# Fitting a nanobody to the loops and strands of a Rieske protein

How does a binder grip a surface where small polar side chains and exposed backbone lie beside hydrophobic and aromatic groups? Polar atoms need partners when they lose their water, while nonpolar ones need a close fit. This site on a Rieske domain-containing protein from an unclassified Meiothermus poses both problems.

Target sequence: MKRRLLLKGLLGLWAGPGAAQQPRVRVAAVSQFPEVGSYVNFSYLNRPATVIRVAKPPHITPQYLQAGPDVYLSGYLRECPHNGCEVRFHPSASTLLVCYCHGSLFRRADGRLEAGVAGEDLPGLRLELEGEDVVVVGLANPA

Starting nanobody: QVQLQESGGGLVQPGGSLRLSCAASGTISDDSIMGWYRQAPGKERELVASIIGIDMRFYAESVEGRFTISRDNVKNTLYLQMNSLKPEDTAMYYCRDFESQSWGQGTQVTVSS

The two are predicted to dock like this:
Amino acid sequence: MKRRLLLKGLLGLWAGPGAAQQPRVRVAAVSQFPEVGSYVNFSYLNRPATVIRVAKPPHITPQYLQAGPDVYLSGYLRECPHNGCEVRFHPSASTLLVCYCHGSLFRRADGRLEAGVAGEDLPGLRLELEGEDVVVVGLANPA
Amino acid sequence: QVQLQESGGGLVQPGGSLRLSCAASGTISDDSIMGWYRQAPGKERELVASIIGIDMRFYAESVEGRFTISRDNVKNTLYLQMNSLKPEDTAMYYCRDFESQSWGQGTQVTVSS
């Protein structure tokens, strides 16, 4: 009796962390992504972030926002999972994002670690379309 | 389509130097990302050095200060200058073009007394 009652797991019924702190932030109008490779950098939760127009993914998953017939967007925090260094765009790295601390490389198309010491993929963002605007509505996933 | 071929490996004594070359064919941007990996027997392939464009370079901690990555855009060739070689640097060395995801066939470096 008491074991079950005092299971702090009472709180296992709460709505979960997602209900707590995921503000909605307007990023840009869809028209600000005129071609594959277009991107907009911004802040989300005081952390550097980006939304990128990517080519049509081979598998449509919840990580992507389809904002038009041929318009696919994906968003990431620009923080290296290894040590929190800023991840940036570089003119010579047209398909990748670069961590300037140790040179970890992440794919723009899906945020996956391509090379380097980061050990994890870039943290993703959940995106929605509000009218003509792209909006970040939270951090993507886990599981 | 990019084809890569490494050369310049060999047998060298500890403290010695080698320069590896990676010739690229096909269409490759002189601003692309390229790198050198190595694989010692029984170990996973590891990134040793990378270069973005012509002058932004990154190195594994184990080789920093001893190895220098560079590229020659006229010859379409990537280099790895390896100085102060140690037995621990013994491995097969591979060139990679990250944009095309191409690999070379590898060149063996053996550092032994």

All structures and changes in binding here come from computation, not measurement. Residues are numbered sequentially along each chain, without an antibody numbering scheme. Every mutation is in the binder and is made on the template, meaning the best design so far.

## The hydrophobic patches

Does I52V with F98Y sacrifice binding strength? I52 in CDR2 rests on target H90 and V98, and F98 in CDR3 on target L105, E114 and A115.

Result: Yes, predicted strength is sacrificed, and no reliable pose emerges. One side chain shrinks while the other gains a hydroxyl, and their effects cannot be separated here.

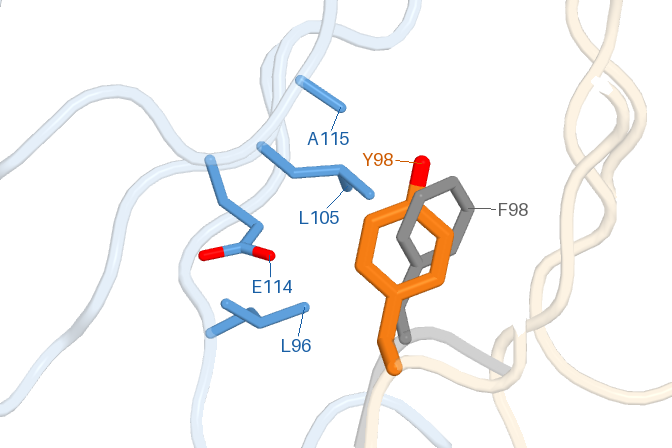
F98Y is shown with target L96, L105, E114 and A115, with the old side chain gray, the new one orange and the target's residues blue. These views use one predicted model apiece and draw its polar contacts as dashes; the text goes by what most predictions agree on, which may be fewer bonds.

Is I52L with F98G, at those same contacts, a help, a hindrance or neither?

Result: A large hindrance to predicted binding, again with no dependable pose. Glycine removes the ring that covers target L105, a plausible cost, though leucine's different branching may contribute.

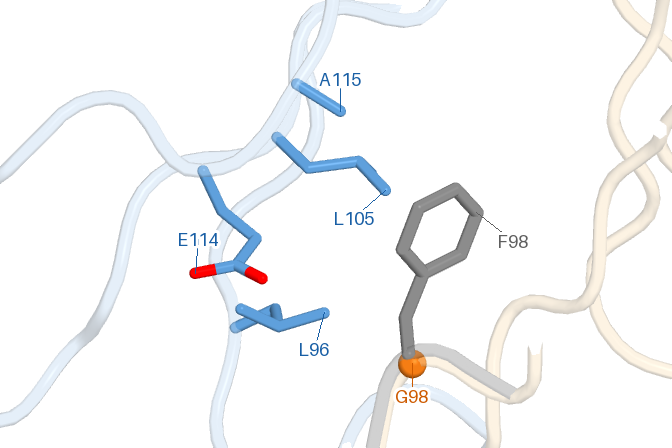
F98G is overlaid on the template's pose, near target L105, E114 and A115.

Does G53W weaken or strengthen the association? This CDR2 glycine has no lasting contact with the target.

Result: It is predicted to do neither, so the starting design remains the template. The tryptophan lies against target H90, V98 and Y100, but binder I52 loses target H90 and binder F58 loses target Y100. The ring may largely be replacing existing packing.

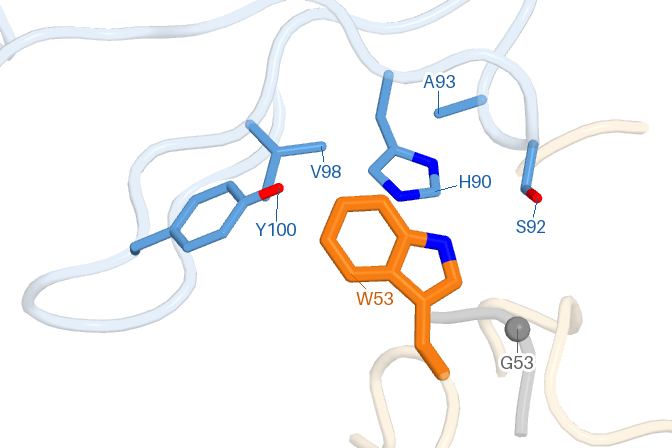
G53W is shown with target H90, V98 and Y100.

## The target's serine and threonine loop

Does R57K with E99D improve complementarity? R57 in CDR2 has no regular partner, while E99 in CDR3 hydrogen-bonds to target S94 and T95.

Result: Yes, predicted binding improves, and both mutations enter the template. K57 also lacks a partner, but D99 packs against target A93 and S94 and bonds to the backbone and side chains of S94 and T95. The backbone of binder S32 gains a bond to target S92. The shorter acid may fit this loop more closely, although its effect is not isolated.

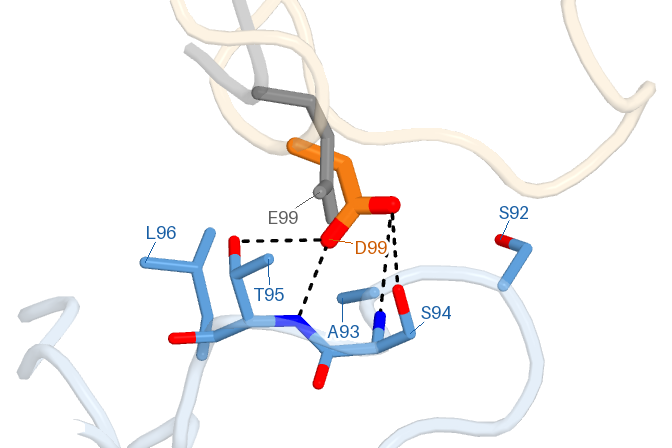
E99D is shown with target S92 through L96.

Does S29G with D31S in CDR1 sacrifice binding strength? S29 grazes target S92, and D31 hydrogen-bonds to target H90 and S92.

Result: Yes, computed strength falls. G29 makes no stable contact, S31 merely rests against target S92, and binder S32 loses its bond there. A thinner hydrogen-bond network is a likely cause, through either mutation or both.

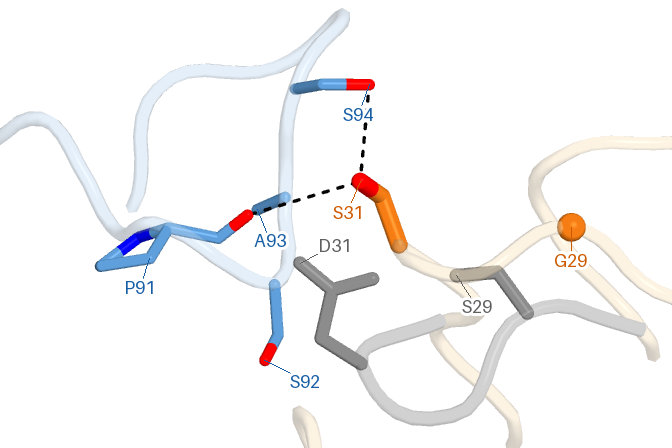
D31S and S29G are shown near target P91 through S94, with the old binder overlaid on the new pose.

## CDR2 and the target's aromatic residues

What is the verdict on I52Q: help, hindrance or neither? In this template, I52 lies against target H90 and Y100.

Result: A large hindrance in the prediction, which gives no trustworthy pose. A flexible, polar amide probably substitutes poorly for a compact hydrocarbon against these rings.

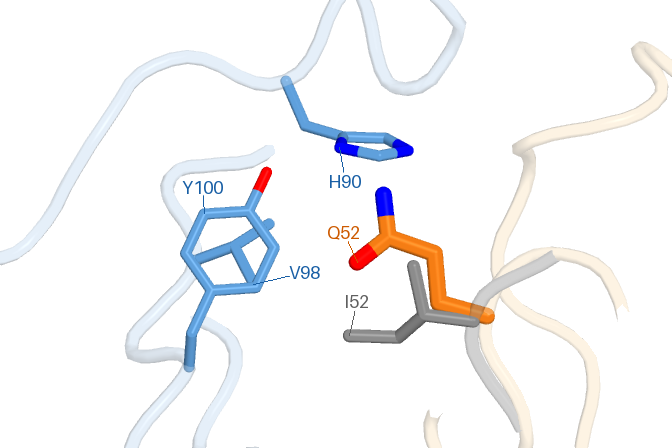
I52Q is overlaid on the template's pose, beside target H90, V98 and Y100.

Does F58L weaken or strengthen the association? F58 in CDR2 sits against target H102 and G103.

Result: It greatly weakens the modelled association, leaving the pose uncertain. Leucine is also hydrophobic, so the reach and flat face of the ring seem to matter.

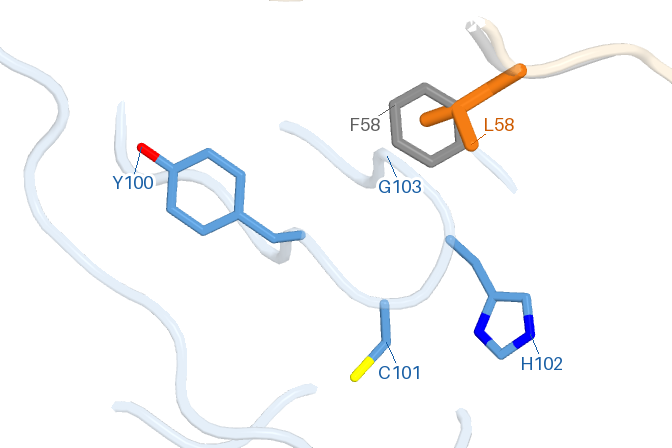
F58L is overlaid on the template's pose, beside target Y100 through G103.

## The polar contacts of CDR1 and CDR3

Does D31E with D99E improve complementarity? D31 bonds to target H90 and S92, and D99 to target S94 and T95.

Result: No, predicted binding worsens. E31 keeps only a bond from its backbone to target S92, and E99 holds target S94 but loses T95. The charges are unchanged, which suggests that extra length at one or both positions spoils the geometry.

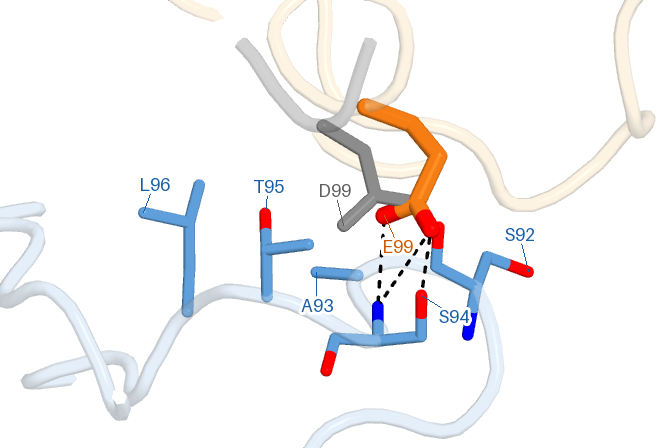
D99E is shown with target S92 through L96.

Does R96Y with D99T sacrifice binding strength? R96 in CDR3 forms a salt bridge with target E114, while D99 engages target A93, S94 and T95.

Result: Yes, predicted strength is lost. Y96 finds no consistent partner, and T99 bonds only to the backbone of target S92. Losing the charge pair is a plausible cost, but the change at position 99 may share the blame.

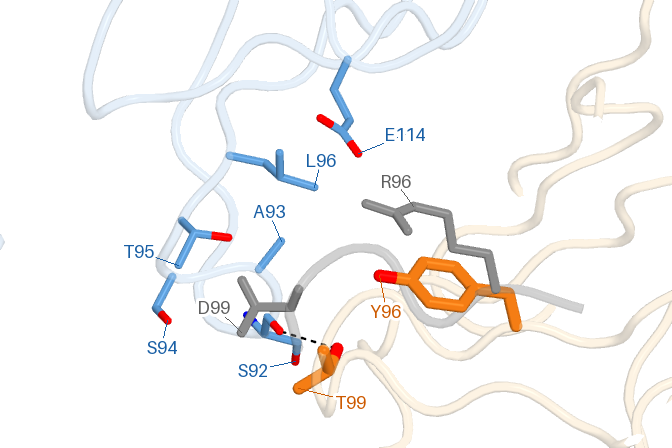
D99T and R96Y are shown with target S92 through L96 and E114.

## Around target H90 and S92

Is I52T a help, a hindrance or neither? The isoleucine it replaces touches target H90 and Y100.

Result: A severe hindrance to computed binding, with no convincing pose. Threonine branches like isoleucine but is smaller and carries a hydroxyl, which may be costly to bury.

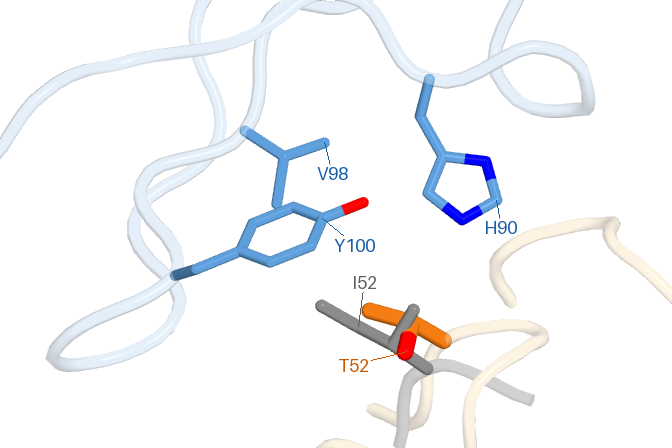
I52T is shown with target H90, V98 and Y100.

Does S29N weaken or strengthen the association? S29 only brushes target S92.

Result: It sharply weakens the predicted association. N29 has no steady partner, binder S32 loses its bond to target S92, and binder D99 loses contact with target A93 and the T95 backbone. Serine may help shape CDR1, since its direct contact cannot explain so large a loss.

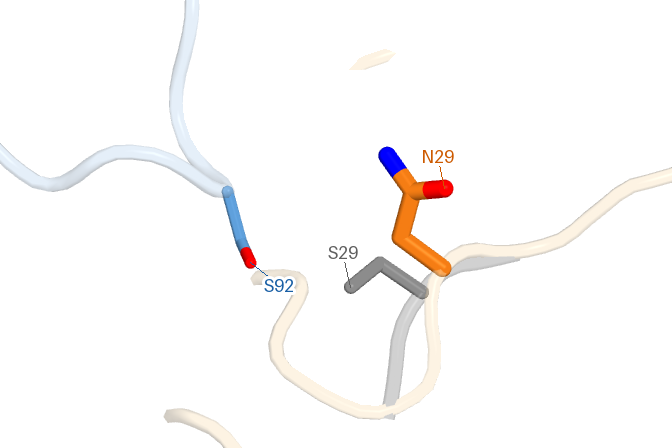
S29N is shown with target S92.

Does D99P improve complementarity? D99 packs against target A93 and S94 and is hydrogen-bonded to S94 and T95.

Result: Yes, predicted binding improves, and D99P joins the template. Proline makes no persistent contact, and the pose shifts. Binder D31 now lies against target S92 and A93 and bonds to the S94 backbone, while earlier bonds from the backbones of binder D31 and S32 disappear. Proline may restrict CDR3 in a way that lets CDR1 settle better on this loop.

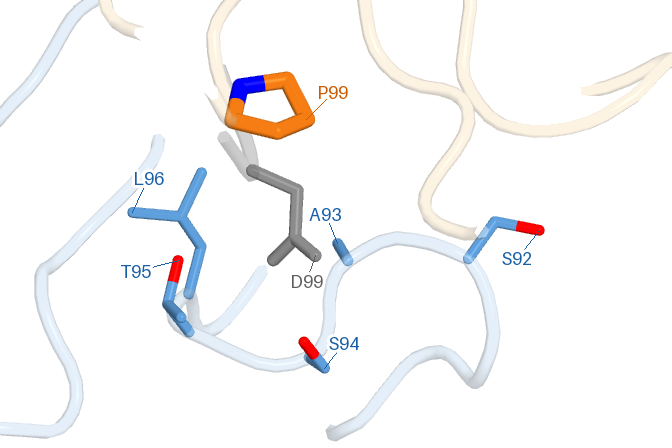
D99P is shown with target S92 through L96.

## The hydrophobic centre and its rim

Does I52V alone sacrifice binding strength? In the shifted pose, I52 rests on target H90 and V98.

Result: No, predicted strength is roughly preserved, and the template keeps isoleucine. Valine touches the same residues, so a slightly smaller branched hydrocarbon appears sufficient.

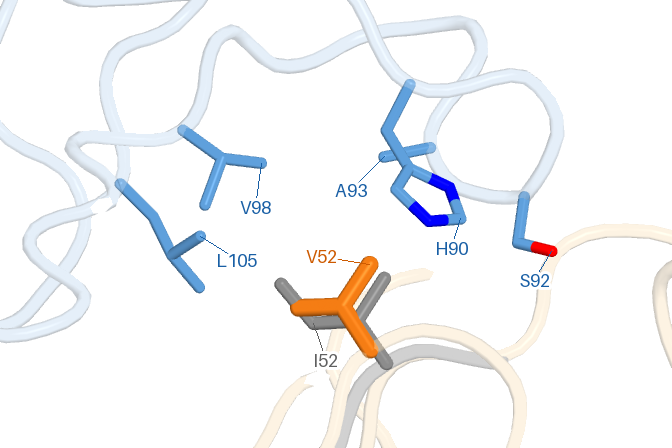
I52V is shown with target H90, S92, A93, V98 and L105.

What is the verdict on Q101G: help, hindrance or neither? Q101 in CDR3 makes only glancing contact with target E114.

Result: Neither, really, in the prediction, and the template keeps glutamine. Glycine makes no lasting contact, but there is probably little to lose.

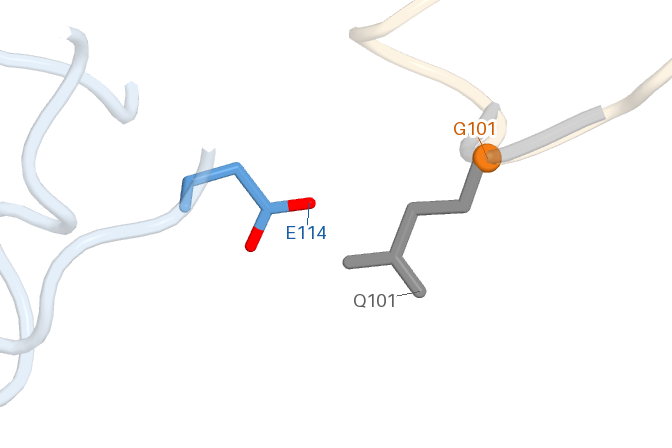
Q101G is shown with target E114.

Does F58L weaken or strengthen the association in this template? F58 now spans target V98, Y100, C101, H102 and G103.

Result: It again greatly weakens predicted binding, and no pose is dependable. Leucine probably cannot cover the surface that the ring does in either template.

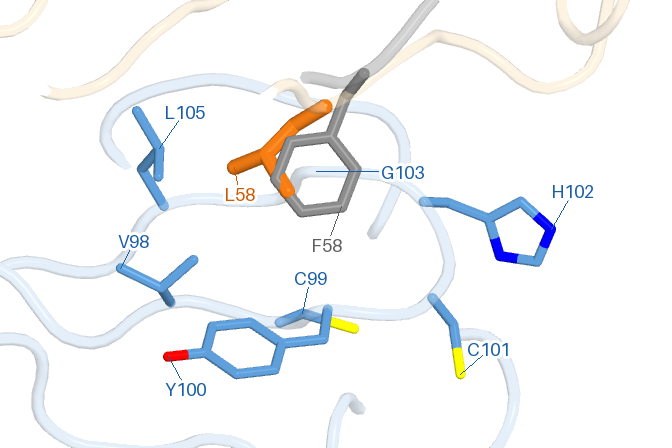
F58L is shown with target V98 through G103 and L105.

Does I52T improve complementarity now that I52 faces target H90 and V98?

Result: No, modelled binding becomes far worse, and the pose is unresolved. Threonine is nearly the shape of the tolerated valine, with a hydroxyl in place of a methyl, so polarity is the likely problem.

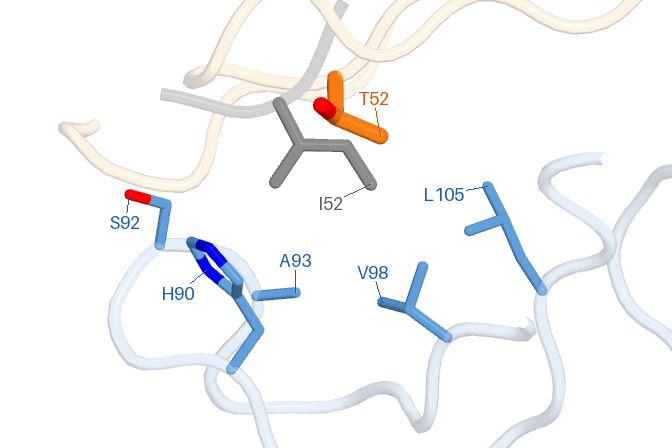
I52T is shown with target H90, S92, A93, V98 and L105.

Does S32Y sacrifice binding strength? The backbone of S32 in CDR1 hydrogen-bonds to the backbone of target S92.

Result: No, predicted strength improves, and S32Y is kept. Tyrosine retains that bond, but its ring has no steady target partner, so its contacts do not explain the gain.

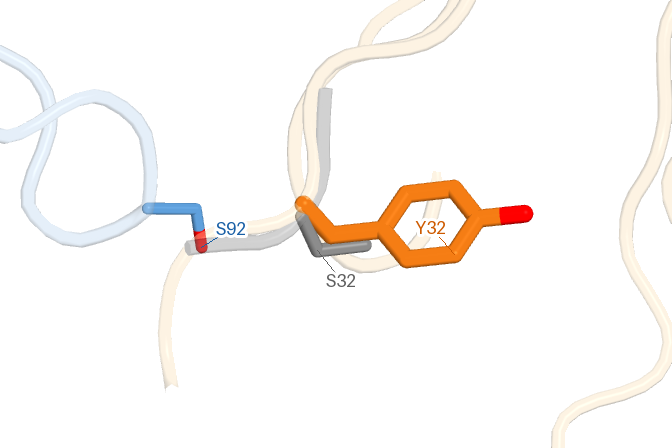
S32Y is shown with target S92.

## The whole interface

The best design carries S32Y, R57K and E99P relative to the start, and is predicted to bind far better, with a confidently modelled interface.

Final sequence: QVQLQESGGGLVQPGGSLRLSCAASGTISDDYIMGWYRQAPGKERELVASIIGIDMKFYAESVEGRFTISRDNVKNTLYLQMNSLKPEDTAMYYCRDFPSQSWGQGTQVTVSS

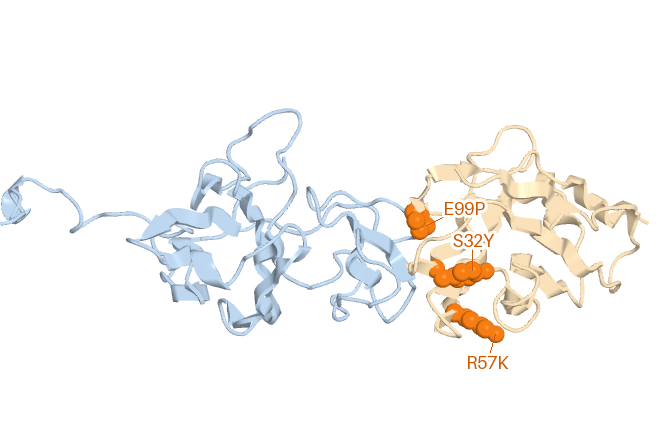
The final complex is shown with the target pale blue, the binder pale orange and the side chains that differ from the start as orange spheres.

What does this target want from a binder? The predictions favor a hydrophobic centre in CDR2, with isoleucine or valine at binder position 52 against target H90 and V98, and phenylalanine at 58 across target Y100 to G103. Binder I33, M56 and F98 extend the packing, and R96 and Q101 meet target E114 through a salt bridge and a hydrogen bond, though no single mutation shows these to be essential.

At the target's S92 to S94 loop, the favored design uses binder D31 and the backbone of Y32 for hydrogen bonds, with serine retained at 29. Proline at binder position 99 outperforms a well-bonded aspartate, so a residue can earn its place without steady contact. The predictions argue most clearly against polar side chains at binder position 52, leucine at 58 and asparagine at 29. Paired mutations also advise caution in replacing binder D31, R96 or F98.